# Substitutions in a minibinder against a Sphingomonas KTSC domain protein

The starting design was a helical minibinder of 90 residues, modelled against the strands and loops of a KTSC domain-containing protein from Sphingomonas. All structures and effects described here were computed, not measured.

Target sequence: MHAHRPVSSLIEHLVYDEAARTLLVTFRAGRRYLYRDVPHATYDALVAAPSVGSYFNAAVRDRFECAPADGRRRYPLDERAA

Starting design: SRLKRRAIALLKELKKGEPSPDYEMALFNFGQEVVKYMKKNGIPISELSEKKIIKIIREVLRDDPVRFRRLVRKLRAYGEFGQIISMFKN

The two are predicted to dock like this:
């Protein structure tokens, strides 16, 4: 596994699993998304990029399948109180 | 204005009701523009608050009260005012 904490204020943390070809992206709000079938070369380019957030938007965001990795978006307070 | 565009884009993502990277981008971009608006108007970041954000949204969406009400309601319901404040005040 490979991990990176970029300076970008959009993306807080990246974890790449080479064996699984998955990229775990943690955004500033703390929510995490798992991108599937990400080439290792794409991860290498991402962490080497002058702006990780810009490269993510250009080469990752719409190019690979993703799913929420760790929990779900917060539900409305009404639902929690019920 | 760019702030108005970001508010509308955020509302569009909130209406989808599911977490997504597009939503994360929209939330971050909106928060950035709120902070820029505050700086341009001489409002210190220490005053970043739910009430201040609502006041700013009301100003940029004063010609669209339906979108204003919808955006505020969804941000409050999902606790996203707290997330914006956490991202930029700290």
């Amino acid at each position: 596994m490979h991990a990176h904490r970029p300076v970008s204020s959009l993306i807080e943390h990246l974890v790449y699993d080479e064996a699984a070809r998955t990229l775990l992206v943690t955004f500033r709000a703390g929510r995490r998304y798992l991108y599937r079938d990400v080439p290792h070369a794409t991860y290498d380019a991402l962490v080497a990029a002058p702006s990780v957030g810009s490269y993510f938007n250009a080469a990752v965001r719409d190019r690979f399948e993703c799913a929420p990795a760790d929990g779900r978006r917060r539900y409305p307070l009404d639902e929690r109180a019920a | 204005s760019r702030l108005k565009r970001r508010a509308i884009a955020l509302l569009k993502e909130l209406k989808k009701g599911e977490p997504s990277p597009d939503y994360e981008m929209a939330l971050f971009n909106f928060g950035q523009e709120v902070v820029k608006y505050m700086k341009k108007n001489g409002i210190p970041i220490s005053e970043l608050s739910e009430k201040k954000i609502i006041k700013i949204i009301r100003e940029v969406l004063r010609d669209d009260p339906v979108r204003f009400r919808r955006l505020v309601r969804k941000l409050r319901a999902y606790g996203e005012f707290g997330q914006i404040i956490s991202m930029f005040k700290n």

The binder's second helix and the loop before it supplied most of the interface. Binder P19, S20, P21 and E24 gathered around target Y33, with P21 and E24 also meeting target F27. Further along that helix, M25 and F28 rested on target L10. Salt bridges joined binder E24 and E80 to target R31, and binder D22 to target R61. Binder M87, in the fifth helix, lay against target R28 and A29.

Each candidate was made from the best design so far and compared with it.

## E to Q at position 24

Binder E24 lay against target F27, formed a salt bridge with R31 and hydrogen-bonded to Y33. Glutamine sharply reduced predicted binding, and no reliable pose emerged. Because glutamine keeps roughly the shape of glutamate without its charge, the salt bridge was the likely loss.

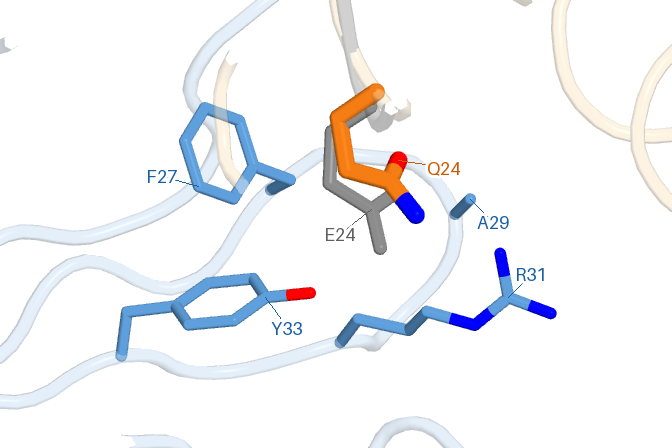
E to Q at position 24, with the old side chain in gray, the new one in orange and target F27, A29, R31 and Y33 in blue. These views use one predicted model apiece and draw its polar contacts as dashes; the text goes by what most predictions agree on, which may be fewer bonds.

## F to Q at position 28

The ring of binder F28 covered target S9 and L10. With glutamine there, the candidate ranked lower. Its placement was uncertain, but a polar amide would plausibly make a poorer partner for leucine than an aromatic ring.

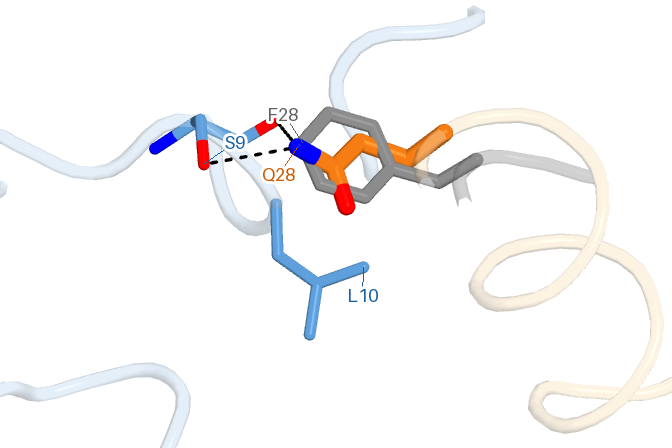
F to Q at position 28, beside target S9 and L10.

## Y to E at position 23

Binder Y23, in the second helix, leaned on target R31. Glutamate was strongly disfavored by the calculation, leaving the complex poorly defined. An acid near arginine might seem attractive, but any attraction apparently failed to replace the packing of the ring.

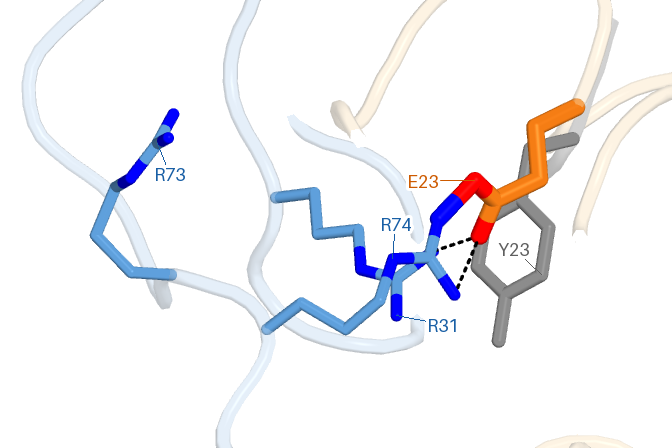
Y to E at position 23, near target R31, R73 and R74.

## M to W at position 25 and Y to W at position 78

Binder M25 touched target L10, N57 and R61, while binder Y78, in the fourth helix, touched target P76. The paired tryptophans were predicted to be tolerated, with little change, and were not kept. W25 retained the methionine's partners and added target G53, while W78 stayed on P76 and gained a backbone hydrogen bond to target R73. There seemed to be room for larger rings, though added contacts brought no net benefit.

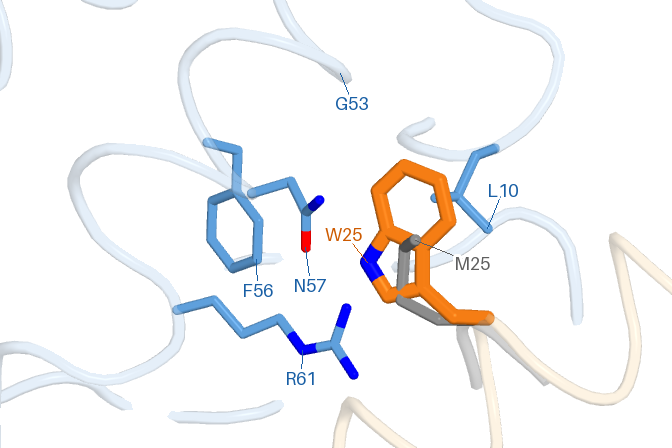
M to W at position 25, among target L10, G53, N57 and R61.

## M to D at position 87

Binder M87 rested on target R28 and A29, with a backbone hydrogen bond to R28. Aspartate was predicted to be very damaging, and the binder could not be placed reliably. A short, charged side chain probably could not reproduce methionine's nonpolar contact with this loop.

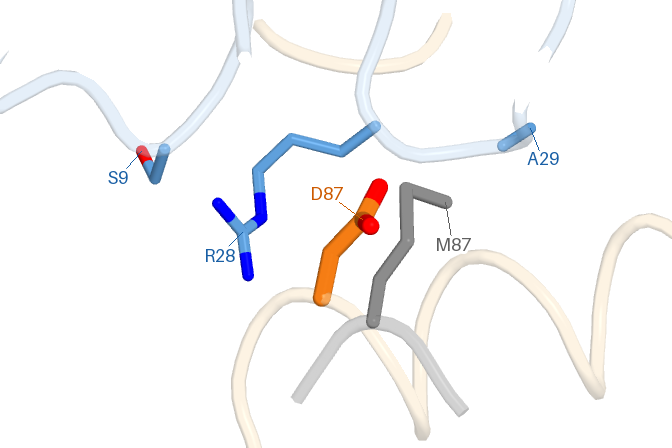
M to D at position 87, with target S9, R28 and A29.

## A to R at position 77 and E to K at position 80

Binder A77 only grazed target P76, whereas binder E80, in the fifth helix, paired with target R31. This candidate ranked far lower and had no dependable pose. Adding positive charges beside an arginine-rich surface probably caused repulsion, although the effects of the two substitutions could not be separated.

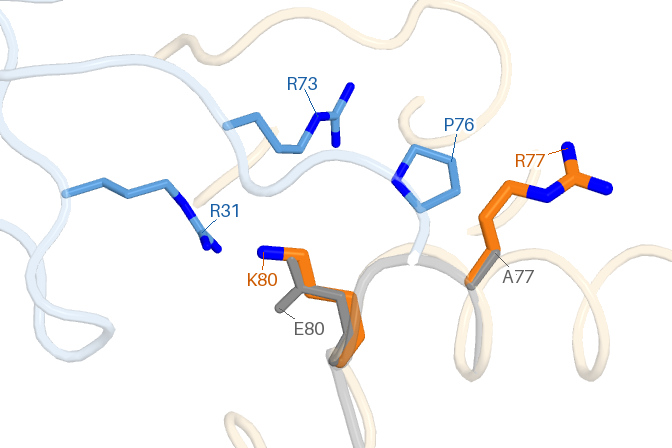
A to R at position 77 and E to K at position 80, laid onto the earlier design's pose near target R31, R73 and P76.

## L to T at position 27

Binder L27, in the second helix, made only glancing contact with target A29 and R31. Threonine was computed to be unfavorable, with an uncertain pose. Such light contacts explained little, though threonine's weaker preference for helices may have contributed.

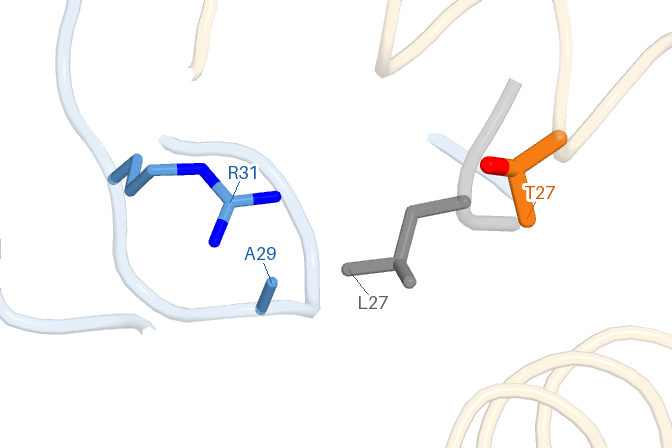
L to T at position 27, beside target A29 and R31.

## E to K at position 24

Lysine replaced the binder glutamate that engaged target F27, R31 and Y33. Predicted binding was greatly reduced. No convincing arrangement was found, presumably because reversing the charge turned attraction to R31 into repulsion.

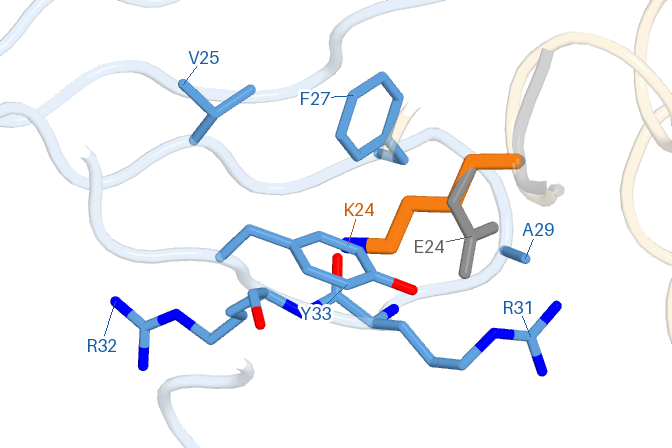
E to K at position 24, laid onto the earlier design's pose among target F27, R31 and Y33.

## E to D at positions 18 and 24

Binder E18, in the loop, had no consistent target partner, while E24 bonded to target R31 and Y33. Shortening both to aspartate was strongly disfavored by the calculation, and the pose was unresolved. The shorter acid at 24 may have failed to reach its partners, but a contribution from position 18 could not be excluded.

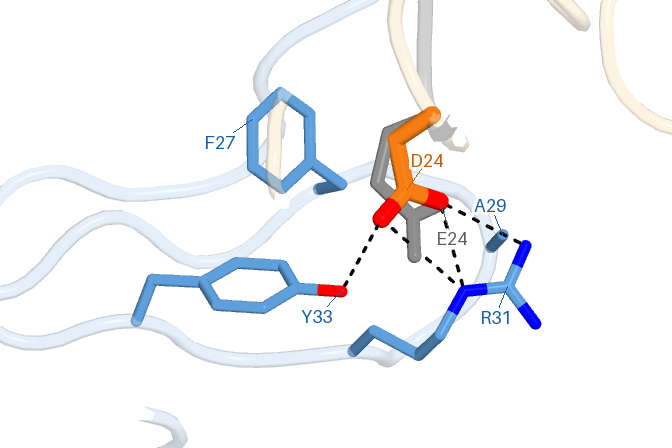
E to D at position 24, with target F27, A29, R31 and Y33.

## L to D at position 14

Binder L14 sat in the first helix without lasting contact with the target. Aspartate was computed to be highly unfavorable and gave no trustworthy pose. Interface contacts did not explain this, but the charge may have disturbed the binder's own packing.

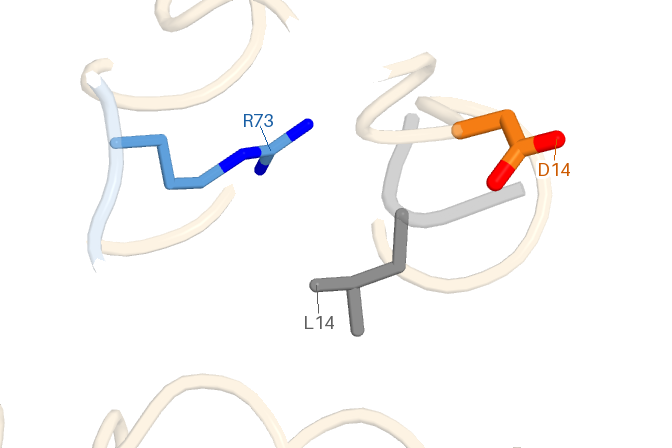
L to D at position 14, laid onto the earlier design's pose near target R73.

## P to M at position 19 and Y to Q at position 23

Binder P19 lay on target Y33, and binder Y23 on target R31. Together, methionine and glutamine markedly reduced predicted binding. With no reliable structure to inspect, a looser loop, lost nonpolar packing at 23, or both remained possible causes.

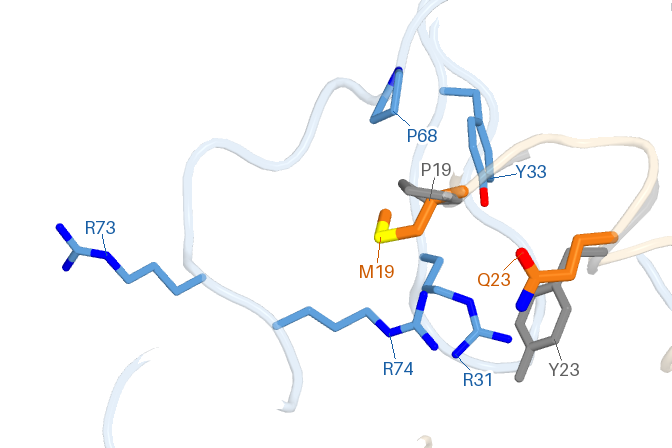
P to M at position 19 and Y to Q at position 23, near target R31, Y33, P68, R73 and R74.

## E to T at position 24

Threonine took the place of binder E24 against target F27, R31 and Y33. The candidate ranked far lower, and its position on the target was unclear. Taken with the other substitutions here, this suggested a need for negative charge and probably for glutamate's reach as well.

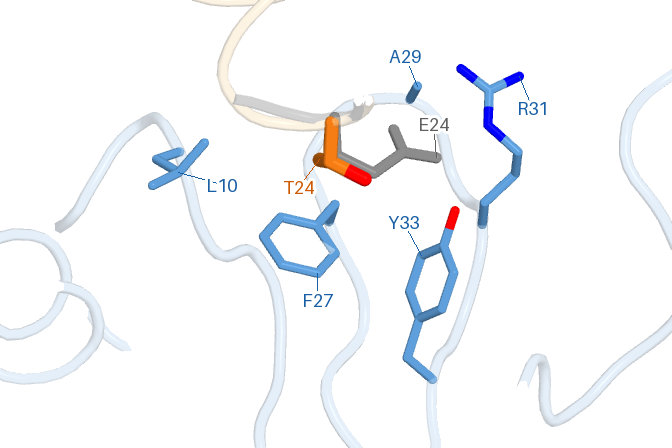
E to T at position 24, laid onto the earlier design's pose beside target F27, R31 and Y33.

## P to W at position 19

In the starting design, still the best design so far, loop residue P19 touched target Y33. Tryptophan improved predicted binding and was carried forward. W19 spread across target R31, Y33 and R74, and its backbone hydrogen-bonded to that of target R72. Binder L14 and G17 gained backbone hydrogen bonds to target R74, and binder E18 met target R72. The broad indole ring, well suited to arginine and aromatic neighbors, probably helped settle this target loop against the binder.

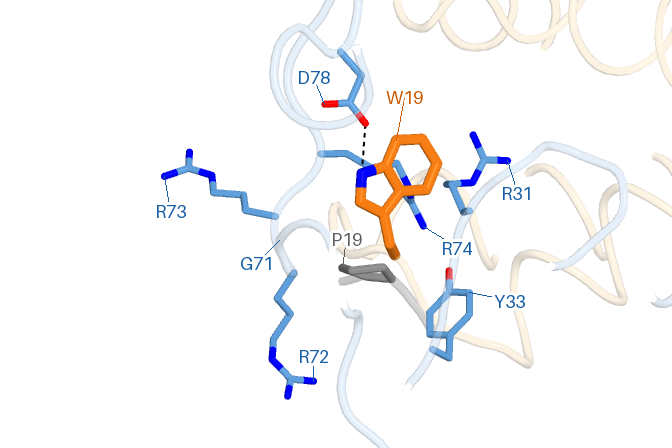
P to W at position 19, among target R31, Y33, R72, R73 and R74.

## W to P at position 19 and E to L at position 80

Binder W19 now contacted target R31, Y33, R72 and R74, and binder E80 still paired with R31. Restoring proline while introducing leucine was predicted to be damaging. P19 touched target R31 and R73, L80 found no regular partner, and the backbone hydrogen bonds from binder L14, G17 and E18 to target R74 disappeared. Both the loosened loop contacts and the missing salt bridge could have contributed.

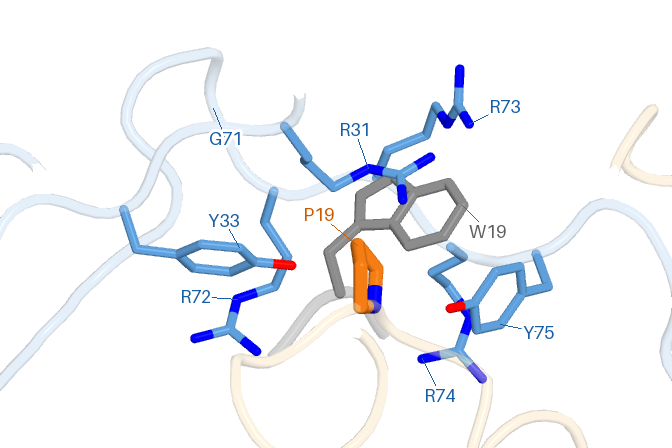
W to P at position 19, with target R31, Y33, R72, R73 and R74.

## Y to L at position 23 and Q to R at position 83

In the design carrying W19, binder Y23 rested on target R74, and Q83, in the binder's fifth helix, on target A29. The double substitution ranked higher and became the best design so far. L23 packed against target Y75. R83 hydrogen-bonded to the backbone of target A29 and lay along target R31 despite their like charges.

The target loop also changed partners: binder L14 and G17 switched from R74 to Y75, and binder E18 from R72 to R74. A better nonpolar fit at 23 or the new hydrogen bond at 83 might explain the gain, but neither substitution was tested alone.

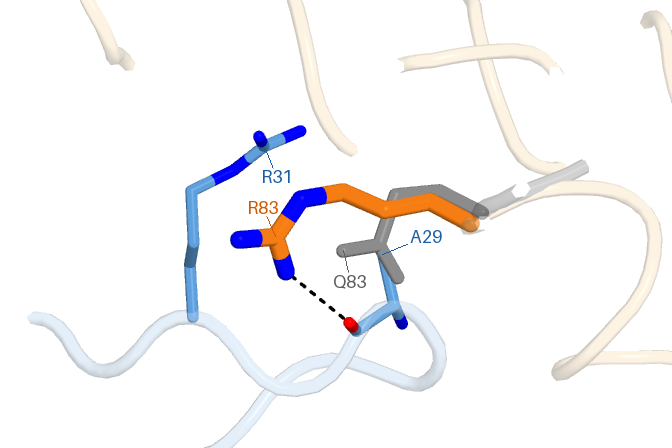
Q to R at position 83, beside target A29 and R31.

## S to L at position 20

Binder S20, just before the second helix, made a backbone hydrogen bond to target Y33. The calculation strongly disfavored leucine. L20 merely brushed Y33, binder P21 lost target F27, and target R28 lost its packing with binder F28 and its hydrogen bond with M87. New contacts from binder W19 to target R74 and binder Y78 to target E79 did not compensate. Serine often caps the start of a helix, so replacing it may have shifted the whole segment.

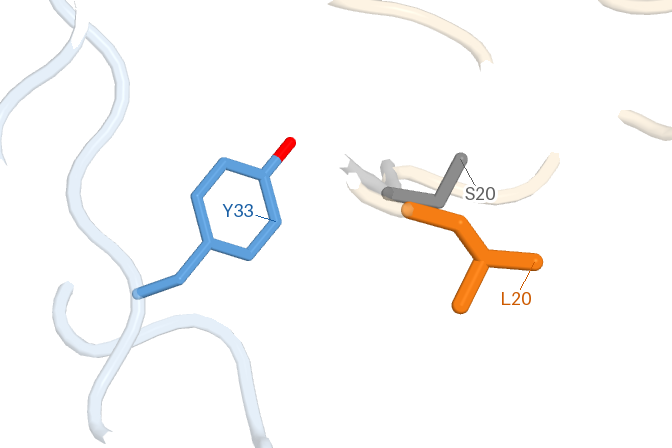
S to L at position 20, next to target Y33.

## D to K at position 22 and R to I at position 70

Binder D22 formed a salt bridge with target R61 but sat near the like-charged target D62. Binder R70, in the fourth helix, had no stable target contact. Predicted binding was essentially unchanged by the pair, which was not retained.

K22 lay against target R61, and I70 skimmed target A82. Binder P21 gained target Y35 and binder K74 paired with target D78, while binder M25, F28 and R83 each lost an interaction. Gains and losses may have balanced.

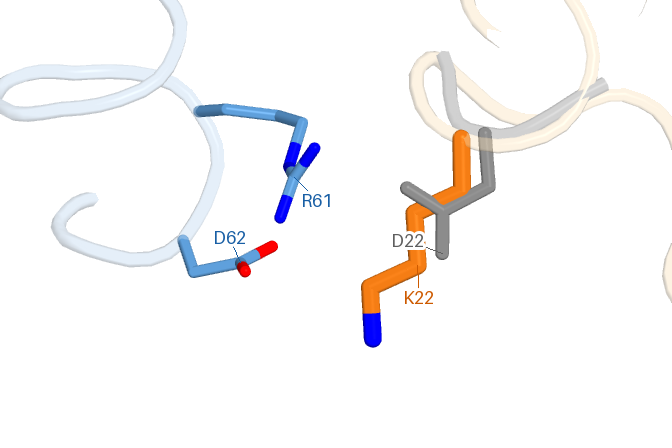
D to K at position 22, near target R61 and D62.

## E to M at position 80

By this stage, binder E80 both touched and hydrogen-bonded to target Y75, besides pairing with target R31. Methionine was computed to be very unfavorable. It kept the packing against Y75 but neither polar bond. Binder E24 also lost its salt bridge to R31, and binder E18 and W19 lost packing with target R74 and R72, respectively. The carboxylate at 80 therefore seemed to organize a wider network.

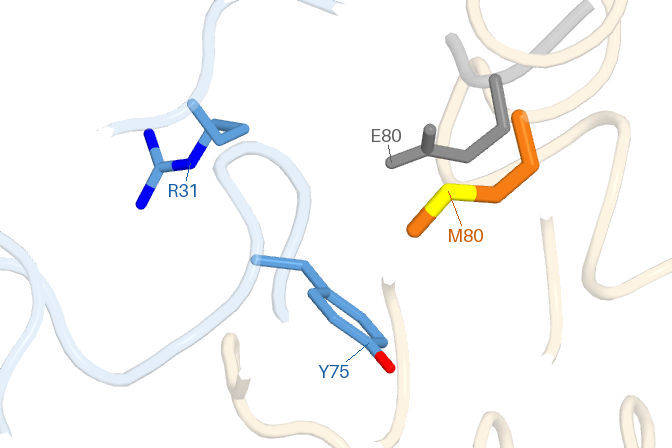
E to M at position 80, with target R31 and Y75.

## E to S at position 80

Serine replaced the same binder glutamate linking target R31 and Y75. Predicted binding was severely reduced, and no pose could be assigned with confidence. Although polar, serine is short and uncharged, so it probably could not hold these partners together.

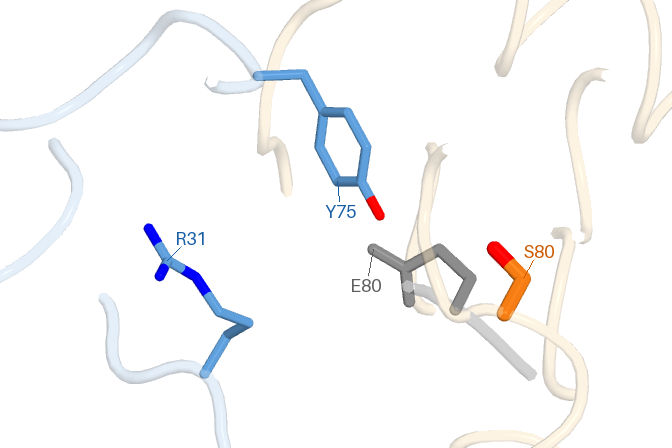
E to S at position 80, beside target R31 and Y75.

## The final design and what the predictions favored

The best design overall carried P to W at position 19, Y to L at position 23 and Q to R at position 83. It ranked far higher than the start, with a confidently predicted interface.

Final sequence: SRLKRRAIALLKELKKGEWSPDLEMALFNFGQEVVKYMKKNGIPISELSEKKIIKIIREVLRDDPVRFRRLVRKLRAYGEFGRIISMFKN

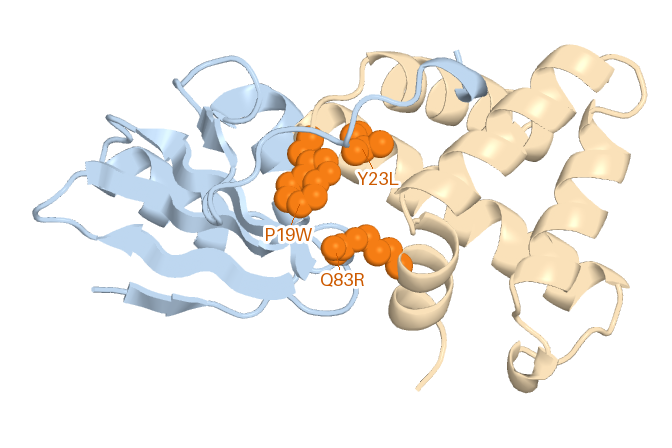
The final complex, with the target in pale blue, the binder in pale orange and side chains that differ from the start as orange spheres.

The predictions favored glutamates at binder positions 24 and 80, each pairing with target R31 and hydrogen-bonding to a target tyrosine, Y33 and Y75 respectively. They also favored tryptophan at 19, which in the final design lay between target R31, Y33 and the loop from R72 to Y75, alongside backbone pairing with that loop. Nonpolar packing suited binder positions 23, 28 and 87, with L23 and R83 favored as a pair. Binder L14, S20 and L27 were best left in place, possibly for structural reasons, while positions 22, 25, 70 and 78 tolerated the paired substitutions tried.

The calculations argued against removing or reversing the charge at 24 or 80, putting leucine at 20, and trading packing residues for polar ones. Even on this arginine-rich target, acids were disfavored where they displaced a nonpolar or aromatic side chain.